# Substitutions in an antibody Fv designed against density-regulated protein

The target is density-regulated protein, with the sequence: FFSFIGGRGQIKQKKKTVPQKVTIAKIPRAKKKYVTRVCGLATFDIELKEAQRFFAQKFSCGASVTAEDEIIIQGDFTDDIIDVIQEKWPEVDDDSIDDLGEVKK

The starting Fv, with VH and VL each numbered sequentially, is: VH: EVQLVESGGGVVQPGRSLRLSCAASGFTISSNDVHWVRQAPGRGLEWVAVIEDEKGEKHYVDSVKGRFTISRDNSKNTLYLQMNSLRAEDTAVYFCASHPERHPPLREYWGQGTLVTVSS VL: DIQMTQSPSSLSASVGDRVTITCRASQSIDSLLNWYQQKPGKAPNLLIFAASYLQSGVPSRFSGSGSGTEFTLTISSLQPEDFAAYYCLQLESDPWTFGQGTRLEIK

Modelled complex:
């Protein structure tokens, strides 16, 4: 009962100040060549190096962590990657993942 | 392990021909765009030609059109550059390069280069 | 053809300096630009693709920015191994064209 008063230490230390959101984009890198950008997996507490290895194996291609919450996968996997993510991490539901389409930045 | 190895360079007189080879291992050249890039001694890089992965479309820099032909032999996994009517300005180190699409390392690979000298 | 103008053509800097190299395109190339490093006697090595994406294995002190016609490569804290030539390449249209290069000398 004092432990519930001291339960401030039971409050989750991980406060989610950023919405849990994953974005997918297709980034041109040359004529008819693309990379697939995945941002936001860390908002679901997914370890980026584990995700990088998973994508590289799943798509038989290069993948790398390129920024704070960003993975680049060589190739255009935008048609398949949402299903692949949701199968591996079911907590990433339809409302939490958006395909931004082709992004030229 | 991906490797590109150029060969066939040498000293030739103007107007003569030479064929360069680029042997690839660790990936399939017919499934990827593969390029020739050259660099004259002490100078910058110049893109020369590409053969594209799917249909084998070929593109060239204007200065070599009609003289150079890029090709590949899929059974030998080897890229070629047939250079005809060579000129002094074709003197350069010639590199082959590719960025394999379906290869686990996300990386662009270059050969070591082979020197072509066109001199009287 | 799209002309790529690099500046400066050569540069001397000390270890630890911040270095910036610029490429300007004669027309918009969106973000279809690569940066390469080339050490003497070696093939070029890709540093940056699509203007700003770091190639795997390249140290994080390298970064790229820009779109349209103006692009920069930045080395945030110069190291002795960064002595090299640097080239930009536009990949928007045929023929693909390199900048003239920048020689970076470490003093």
């Amino acid at each position: 009962f004092f432990s519930f008063i001291g339960g401030r230490g039971q409050i989750k230390q991980k406060k989610k100040t950023v919405p849990q959101k994953v974005t997918i984009a297709k980034i041109p890198r040359a004529k008819k060549k693309y990379v697939t950008r995945v941002c936001g997996l860390a908002t679901f507490d997914i370890e980026l190096k584990e995700a990088q290895r998973f994508f590289a194996q799943k798509f038989s291609c290069g993948a790398s962590v390129t920024a704070e919450d960003e993975i680049i996968i060589q190739g255009d996997f935008t048609d398949d990657i949402i299903d692949v993510i949701q199968e591996k991490w079911p907590e990433v539901d339809d409302d939490s993942i958006d395909d931004l389409g082709e992004v030229k930045k | 392990e991906v490797q590109l190895v150029e060969s066939g360079g040498g000293v030739v007189q103007p107007g003569r021909s030479l064929r360069l080879s680029c042997a690839a291992s660790g990936f399939t050249i017919s499934s990827n765009d593969v390029h020739w890039v050259r660099q004259a001694p002490g100078r910058g890089l110049e893109w020369v030609a590409v053969i594209e992965d799917e249909k084998g479309e070929k593109h060239y820099v204007d200065s070599v059109k009609g003289r150079f032909t890029i090709s590949r032999d899929n059974s030998k996994n080897t890229l070629y550059l047939q250079m005809n009517s060579l000129r002094a300005e074709d003197t350069a180190v010639y590199f082959c390069a590719s960025h394999p699409e379906r290869h686990p390392p996300l990386r662009e690979y270059w050969g070591q280069g082979t020197l072509v000298t066109v001199s009287s | 053809d799209i002309q790529m103008t690099q500046s400066p053509s050569s540069l001397s800097a000390s270890v630890g300096d911040r270095v910036t190299i610029t490429c300007r395109a004669s027309q918009s190339i969106d973000s279809l630009l690569n940066w390469y490093q080339q050490k003497p006697g070696k093939a070029p090595n890709l540093l940056i693709f699509a203007a700003s994406y770091l190639q795997s294995g390249v140290p994080s002190r390298f970064s790229g920015s820009g779109s349209g016609t103006e692009f920069t490569l930045t080395i945030s804290s110069l190291q002795p191994e960064d002595f090299a030539a640097y080239y930009c390449l536009q990949l928007e249209s045929d023929p693909w064209t390199f900048g003239q290069g920048t020689r970076l000398e470490i003093k």

All structures and binding effects described here are computed predictions, not experimental findings.

1. The first design carries VH E101N in CDR-H3, where the glutamate forms a salt bridge with target R29 and rests against target K33. The prediction is that this substitution may render the Fv far less potent at binding than its parent, the starting sequence. No reliable bound structure emerges. Asparagine is shorter and uncharged, so the likely cause is the loss of an acid beside two basic residues. The parent sequence is kept.

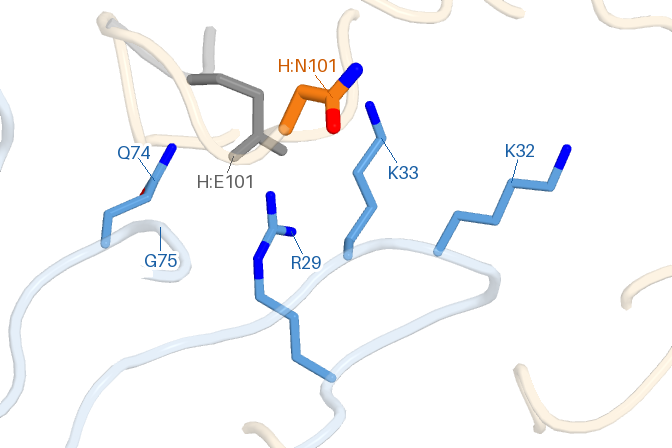
VH E101N overlaid on the parent pose, with the old side chain in gray, the new one in orange, and target residues including R29, K33 and Q74 in blue. Here and below, any dashes link polar atoms that lie close in one sampled model; the description keeps to bonds found in a majority of the models.

2. VH E101Y + VL S31H replaces the same glutamate along with a CDR-L1 serine that only grazes target K105. Predicted binding after these substitutions is much weaker, and neither is retained. The Fv cannot be placed on the target with confidence. Losing the charge that pairs with target R29 could be explanation enough, although the effect of the histidine cannot be separated out.

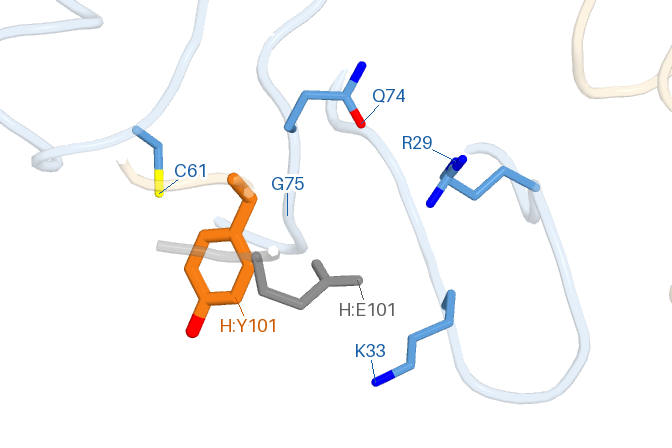
VH E101Y with target R29, K33, C61 and Q74.

3. VH E101R + VH L106P reverses the charge facing target R29 and replaces a CDR-H3 leucine lying against target G62 and Q74. The computed outcome for engagement of the target is a large loss, so the parent sequence stands. Without a dependable pose, the causes can only be inferred: arginine may repel target R29 and K33, while proline may distort the loop.

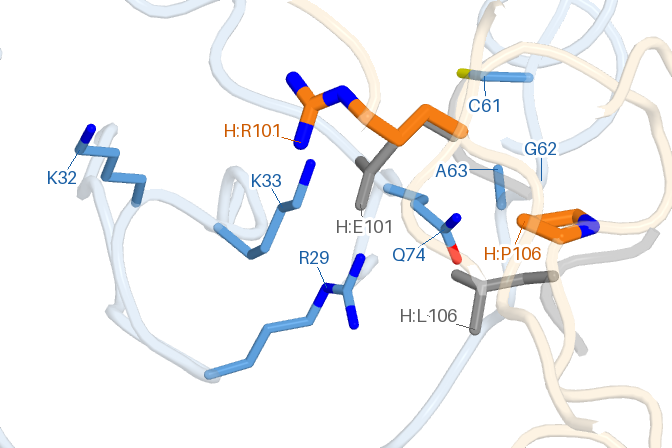
VH E101R + VH L106P overlaid on the parent pose, with target R29, K33, G62 and Q74.

4. VH E101K exchanges only the glutamate that pairs with target R29. It is expected to weaken binding greatly and is discarded. Again the binding geometry is uncertain. Together with the amide, aromatic and arginine replacements, this result suggests that the basic patch of target R29 and K33 calls for a negative charge.

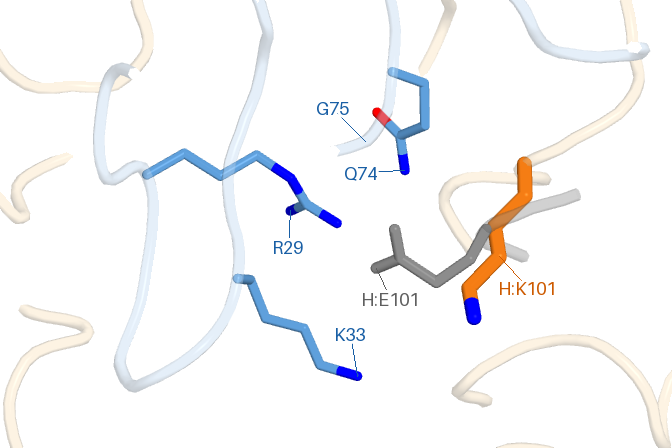
VH E101K with target R29, K33 and Q74.

5. VL S31Y puts an aromatic ring in place of the serine that brushes target K105. There is reason to expect that it makes binding neither appreciably stronger nor weaker. The tyrosine lies against target I27, P28, K104 and K105 and hydrogen-bonds to the P28 backbone. However, the pose shifts, and although further contacts form, VH H99 loses its hydrogen bond to target Q74 and VH L106 leaves target G62 and Q74 for C61. Gains and losses plausibly cancel, and the serine stays.

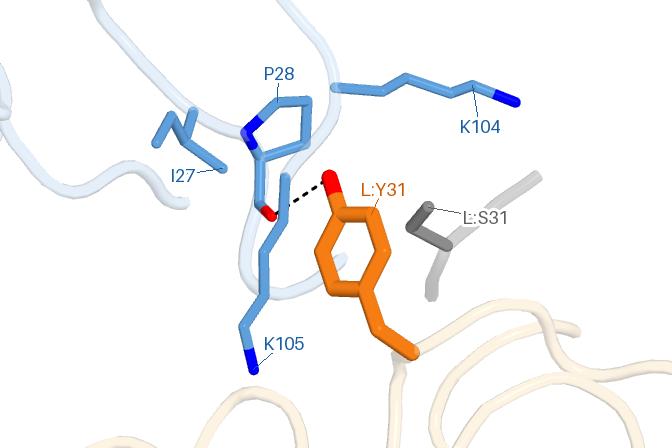
VL S31Y with target I27, P28, K104 and K105.

6. VH R102L replaces a CDR-H3 arginine in marginal contact with target S60 and F77. As modelled, it may leave the Fv about as potent at binding as the parent sequence. The leucine makes similarly faint contact with target S60 and C61, which suggests that the positive charge contributes little here. The substitution is not adopted.

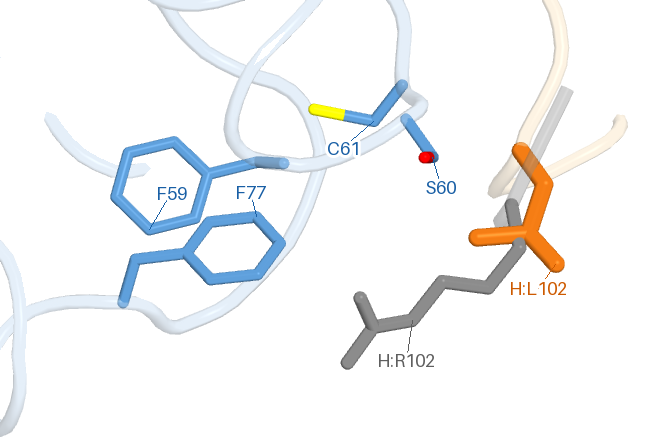
VH R102L with target F59, S60, C61 and F77.

7. VH L106M alters the leucine that sits against target G62 and Q74. Binding after this substitution is predicted to be stronger. Methionine keeps the contact with target Q74 and reaches V35 and I72, two hydrophobic residues on the target's strands. Its longer, unbranched side chain probably fits this surface better than leucine does. This design becomes the parent sequence.

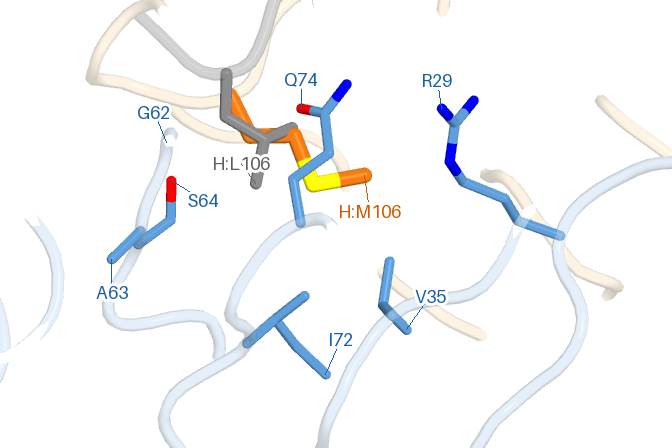
VH L106M with target V35, G62, I72 and Q74.

8. VL L32F enlarges a CDR-L1 leucine nestled against target P28, R29 and A30. The predicted outcome for target engagement is a large loss, and the leucine is retained. No trustworthy pose is available to show why. One possibility is that the rigid phenyl ring is too bulky for a site so close to the target strand.

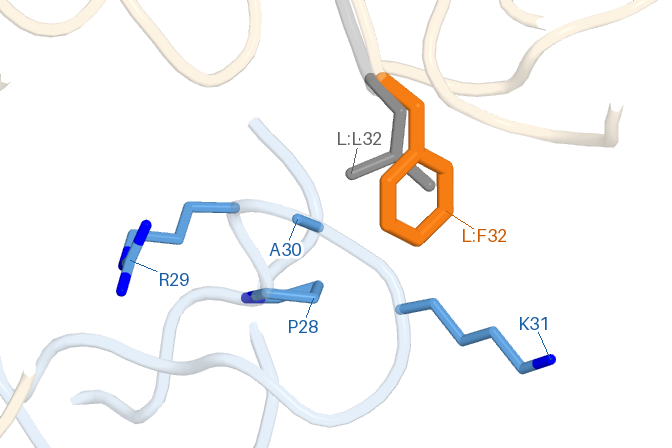
VL L32F with target P28, R29, A30 and K31.

9. VH R102K keeps the charge of an arginine that now lightly touches target F59, S60 and C61. It is expected to leave binding essentially as it is. The lysine skims target S60 and C61, and VL Y53 gains a contact with target E70. Since leucine and lysine both perform much like arginine, this side chain appears peripheral. The parent sequence is unchanged.

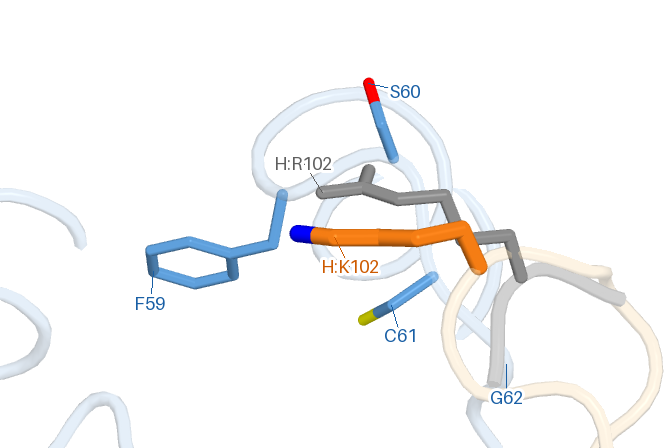
VH R102K with target F59, S60, C61 and G62.

10. VH D33W replaces a CDR-H1 aspartate that forms a salt bridge with target K33. There is reason to expect that it makes binding weaker. The tryptophan lies along target K32 and K33, VH E52 and VH E57 gain salt bridges to target K32, and VL F49 meets target I72. These additions apparently do not compensate for exchanging a small acid for a bulky neutral ring beside a run of lysines. The aspartate is kept.

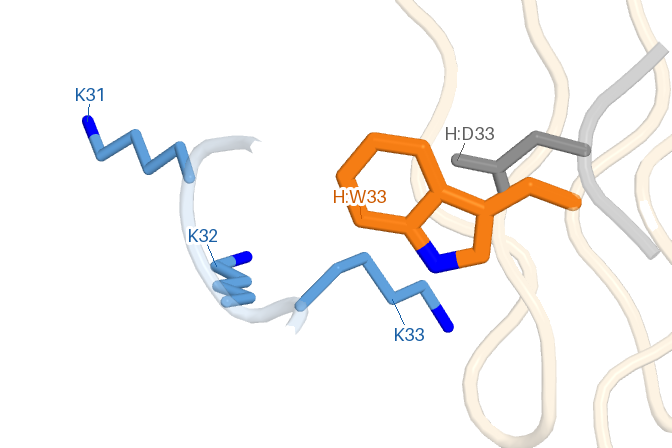
VH D33W with target K31, K32 and K33.

11. VH P105E + VL E92G changes residues in CDR-H3 and CDR-L3, neither of which contacts the target consistently. The pair may, by prediction, render the Fv more potent at binding than the parent sequence. The new glutamate only just reaches target G62, and the glycine makes no lasting contact. Elsewhere, VH H103 gains a backbone-to-backbone hydrogen bond with target G62, while VH E101 settles against target K33 and hydrogen-bonds through its backbone to target Q74. The salt bridge from VH D33 to target K33 is lost, as are the contacts of VL L32 and VL L91 with target A30. The benefit may come indirectly from better seating of CDR-H3, but neither substitution can be credited alone. Both enter the parent sequence.

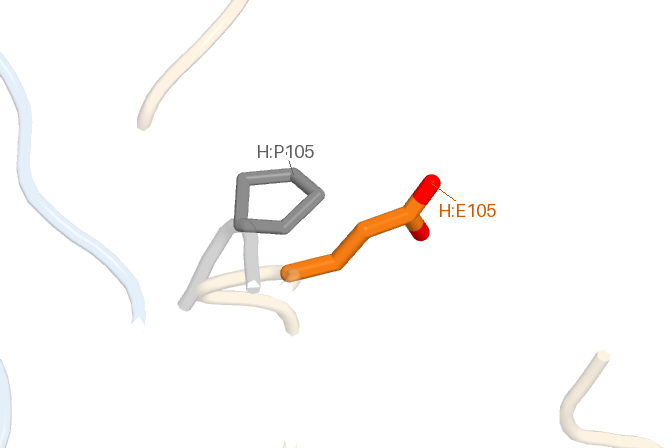
VH P105E, with the previous Fv overlaid on the new pose and no target residue near enough to be drawn.

12. VH H99L replaces a CDR-H3 histidine that touches target R29 and hydrogen-bonds to target Q74. Computed binding afterwards is about the same. Leucine rests against target Q74 without that bond, the VH E101 backbone also loses its bond to Q74, and VH M106 leaves target I72. In return, VH D33, VL L32 and VL A50 regain contact with target K33, A30 and R29, respectively. The exchange seems balanced, and the histidine remains.

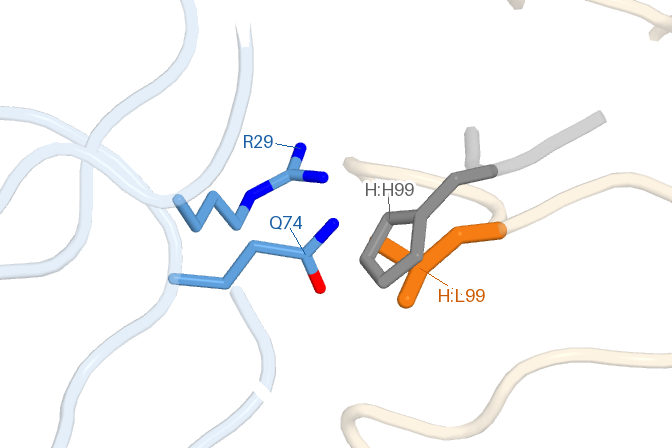
VH H99L with target R29 and Q74.

13. VL S52R replaces a CDR-L2 serine that hydrogen-bonds to target K105. The modelled outcome for engagement of the target is an improvement. Arginine forms a salt bridge with target E70, though it also approaches the positively charged target R37. The attraction presumably outweighs both that repulsion and the lost hydrogen bond. This design becomes the parent sequence.

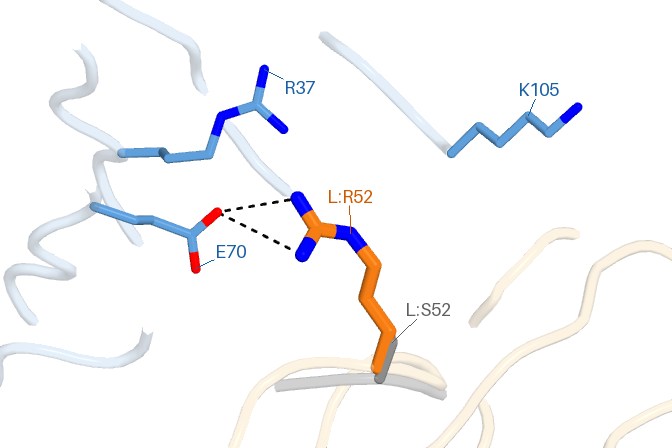
VL S52R with target R37, E70 and K105.

14. VH E101D + VL R52Y shortens the acid that engages target R29, K33 and Q74, and removes the arginine paired with target E70. The combination is expected to weaken binding and is not carried forward. Aspartate forms salt bridges with both target R29 and K33 but lacks the backbone hydrogen bond to target Q74. Tyrosine lies against target K105, and the bridge to target E70 disappears. Either loss could be responsible, while the preserved negative charge may explain why the decline is milder than in the other VH E101 variants.

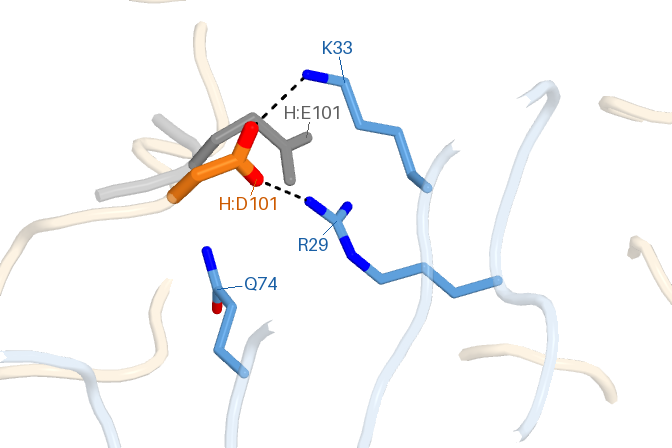
VH E101D with target R29, K33 and Q74.

15. VL F49V shrinks a framework phenylalanine that contacts target V35. There is reason to expect that binding becomes neither notably stronger nor weaker. Valine touches target R29 instead, as does VL A50, and VH M106 adds a contact with target S64, while VL Y53 loses one with target E70. The ring thus seems dispensable, perhaps because its neighbours adjust. The parent sequence is retained.

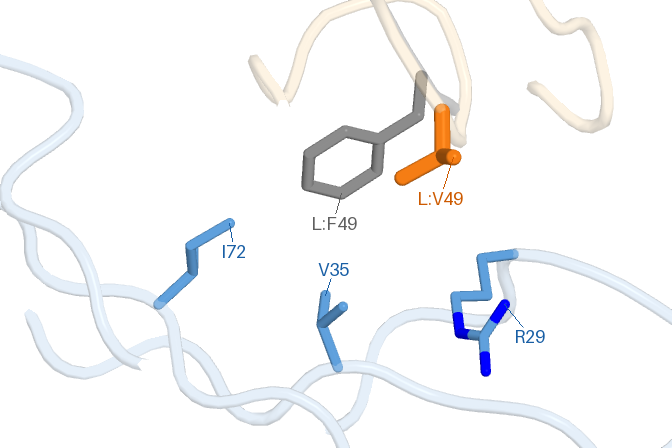
VL F49V with target R29, V35 and I72.

The best design overall is design 13, which carries VH P105E + VH L106M + VL S52R + VL E92G. It is predicted to bind far better than the starting Fv, with moderate confidence in the modelled interface.

Its sequence is: VH: EVQLVESGGGVVQPGRSLRLSCAASGFTISSNDVHWVRQAPGRGLEWVAVIEDEKGEKHYVDSVKGRFTISRDNSKNTLYLQMNSLRAEDTAVYFCASHPERHPEMREYWGQGTLVTVSS VL: DIQMTQSPSSLSASVGDRVTITCRASQSIDSLLNWYQQKPGKAPNLLIFAARYLQSGVPSRFSGSGSGTEFTLTISSLQPEDFAAYYCLQLGSDPWTFGQGTRLEIK

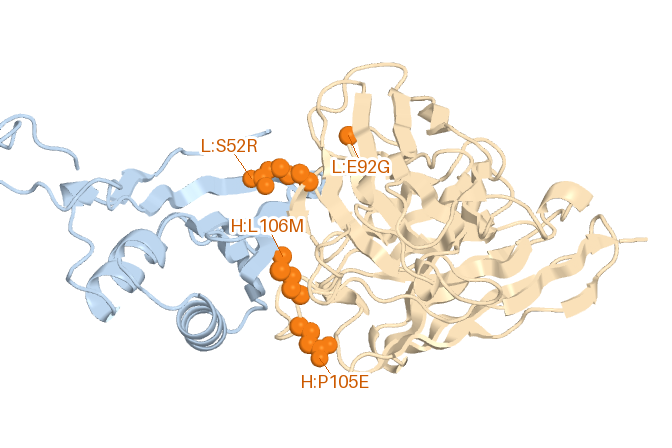
The whole final complex, with the target in pale blue, the Fv in pale orange, and the side chains that differ from the start as orange spheres.

Taken together, the predictions favor a binder that matches the target's charges and fits closely against its strands. The clearest preference is for an acid at VH 101, facing target R29 and K33, with VH D53 also pairing with K33. CDR-H3 hydrogen-bonds to target Q74 and G62 through VH H99 and the loop backbone, and a flexible hydrophobic methionine at VH 106 covers the surface around target I72. Glutamate at VH 105 and glycine at VL 92 are supported only as a pair. In VL, the favored arrangement has leucine at 32 against target P28 to A30 and arginine at 52 reaching target E70. Beside it, VL Y53, which is never varied, spans target I27, R37, E70 and I72.

The predictions argue against neutral or basic residues at VH 101, phenylalanine at VL 32 and tryptophan at VH 33. The single substitutions tried at VH 99, VH 102, VL 31 and VL 49 are tolerated but bring no predicted gain, even where they add contacts.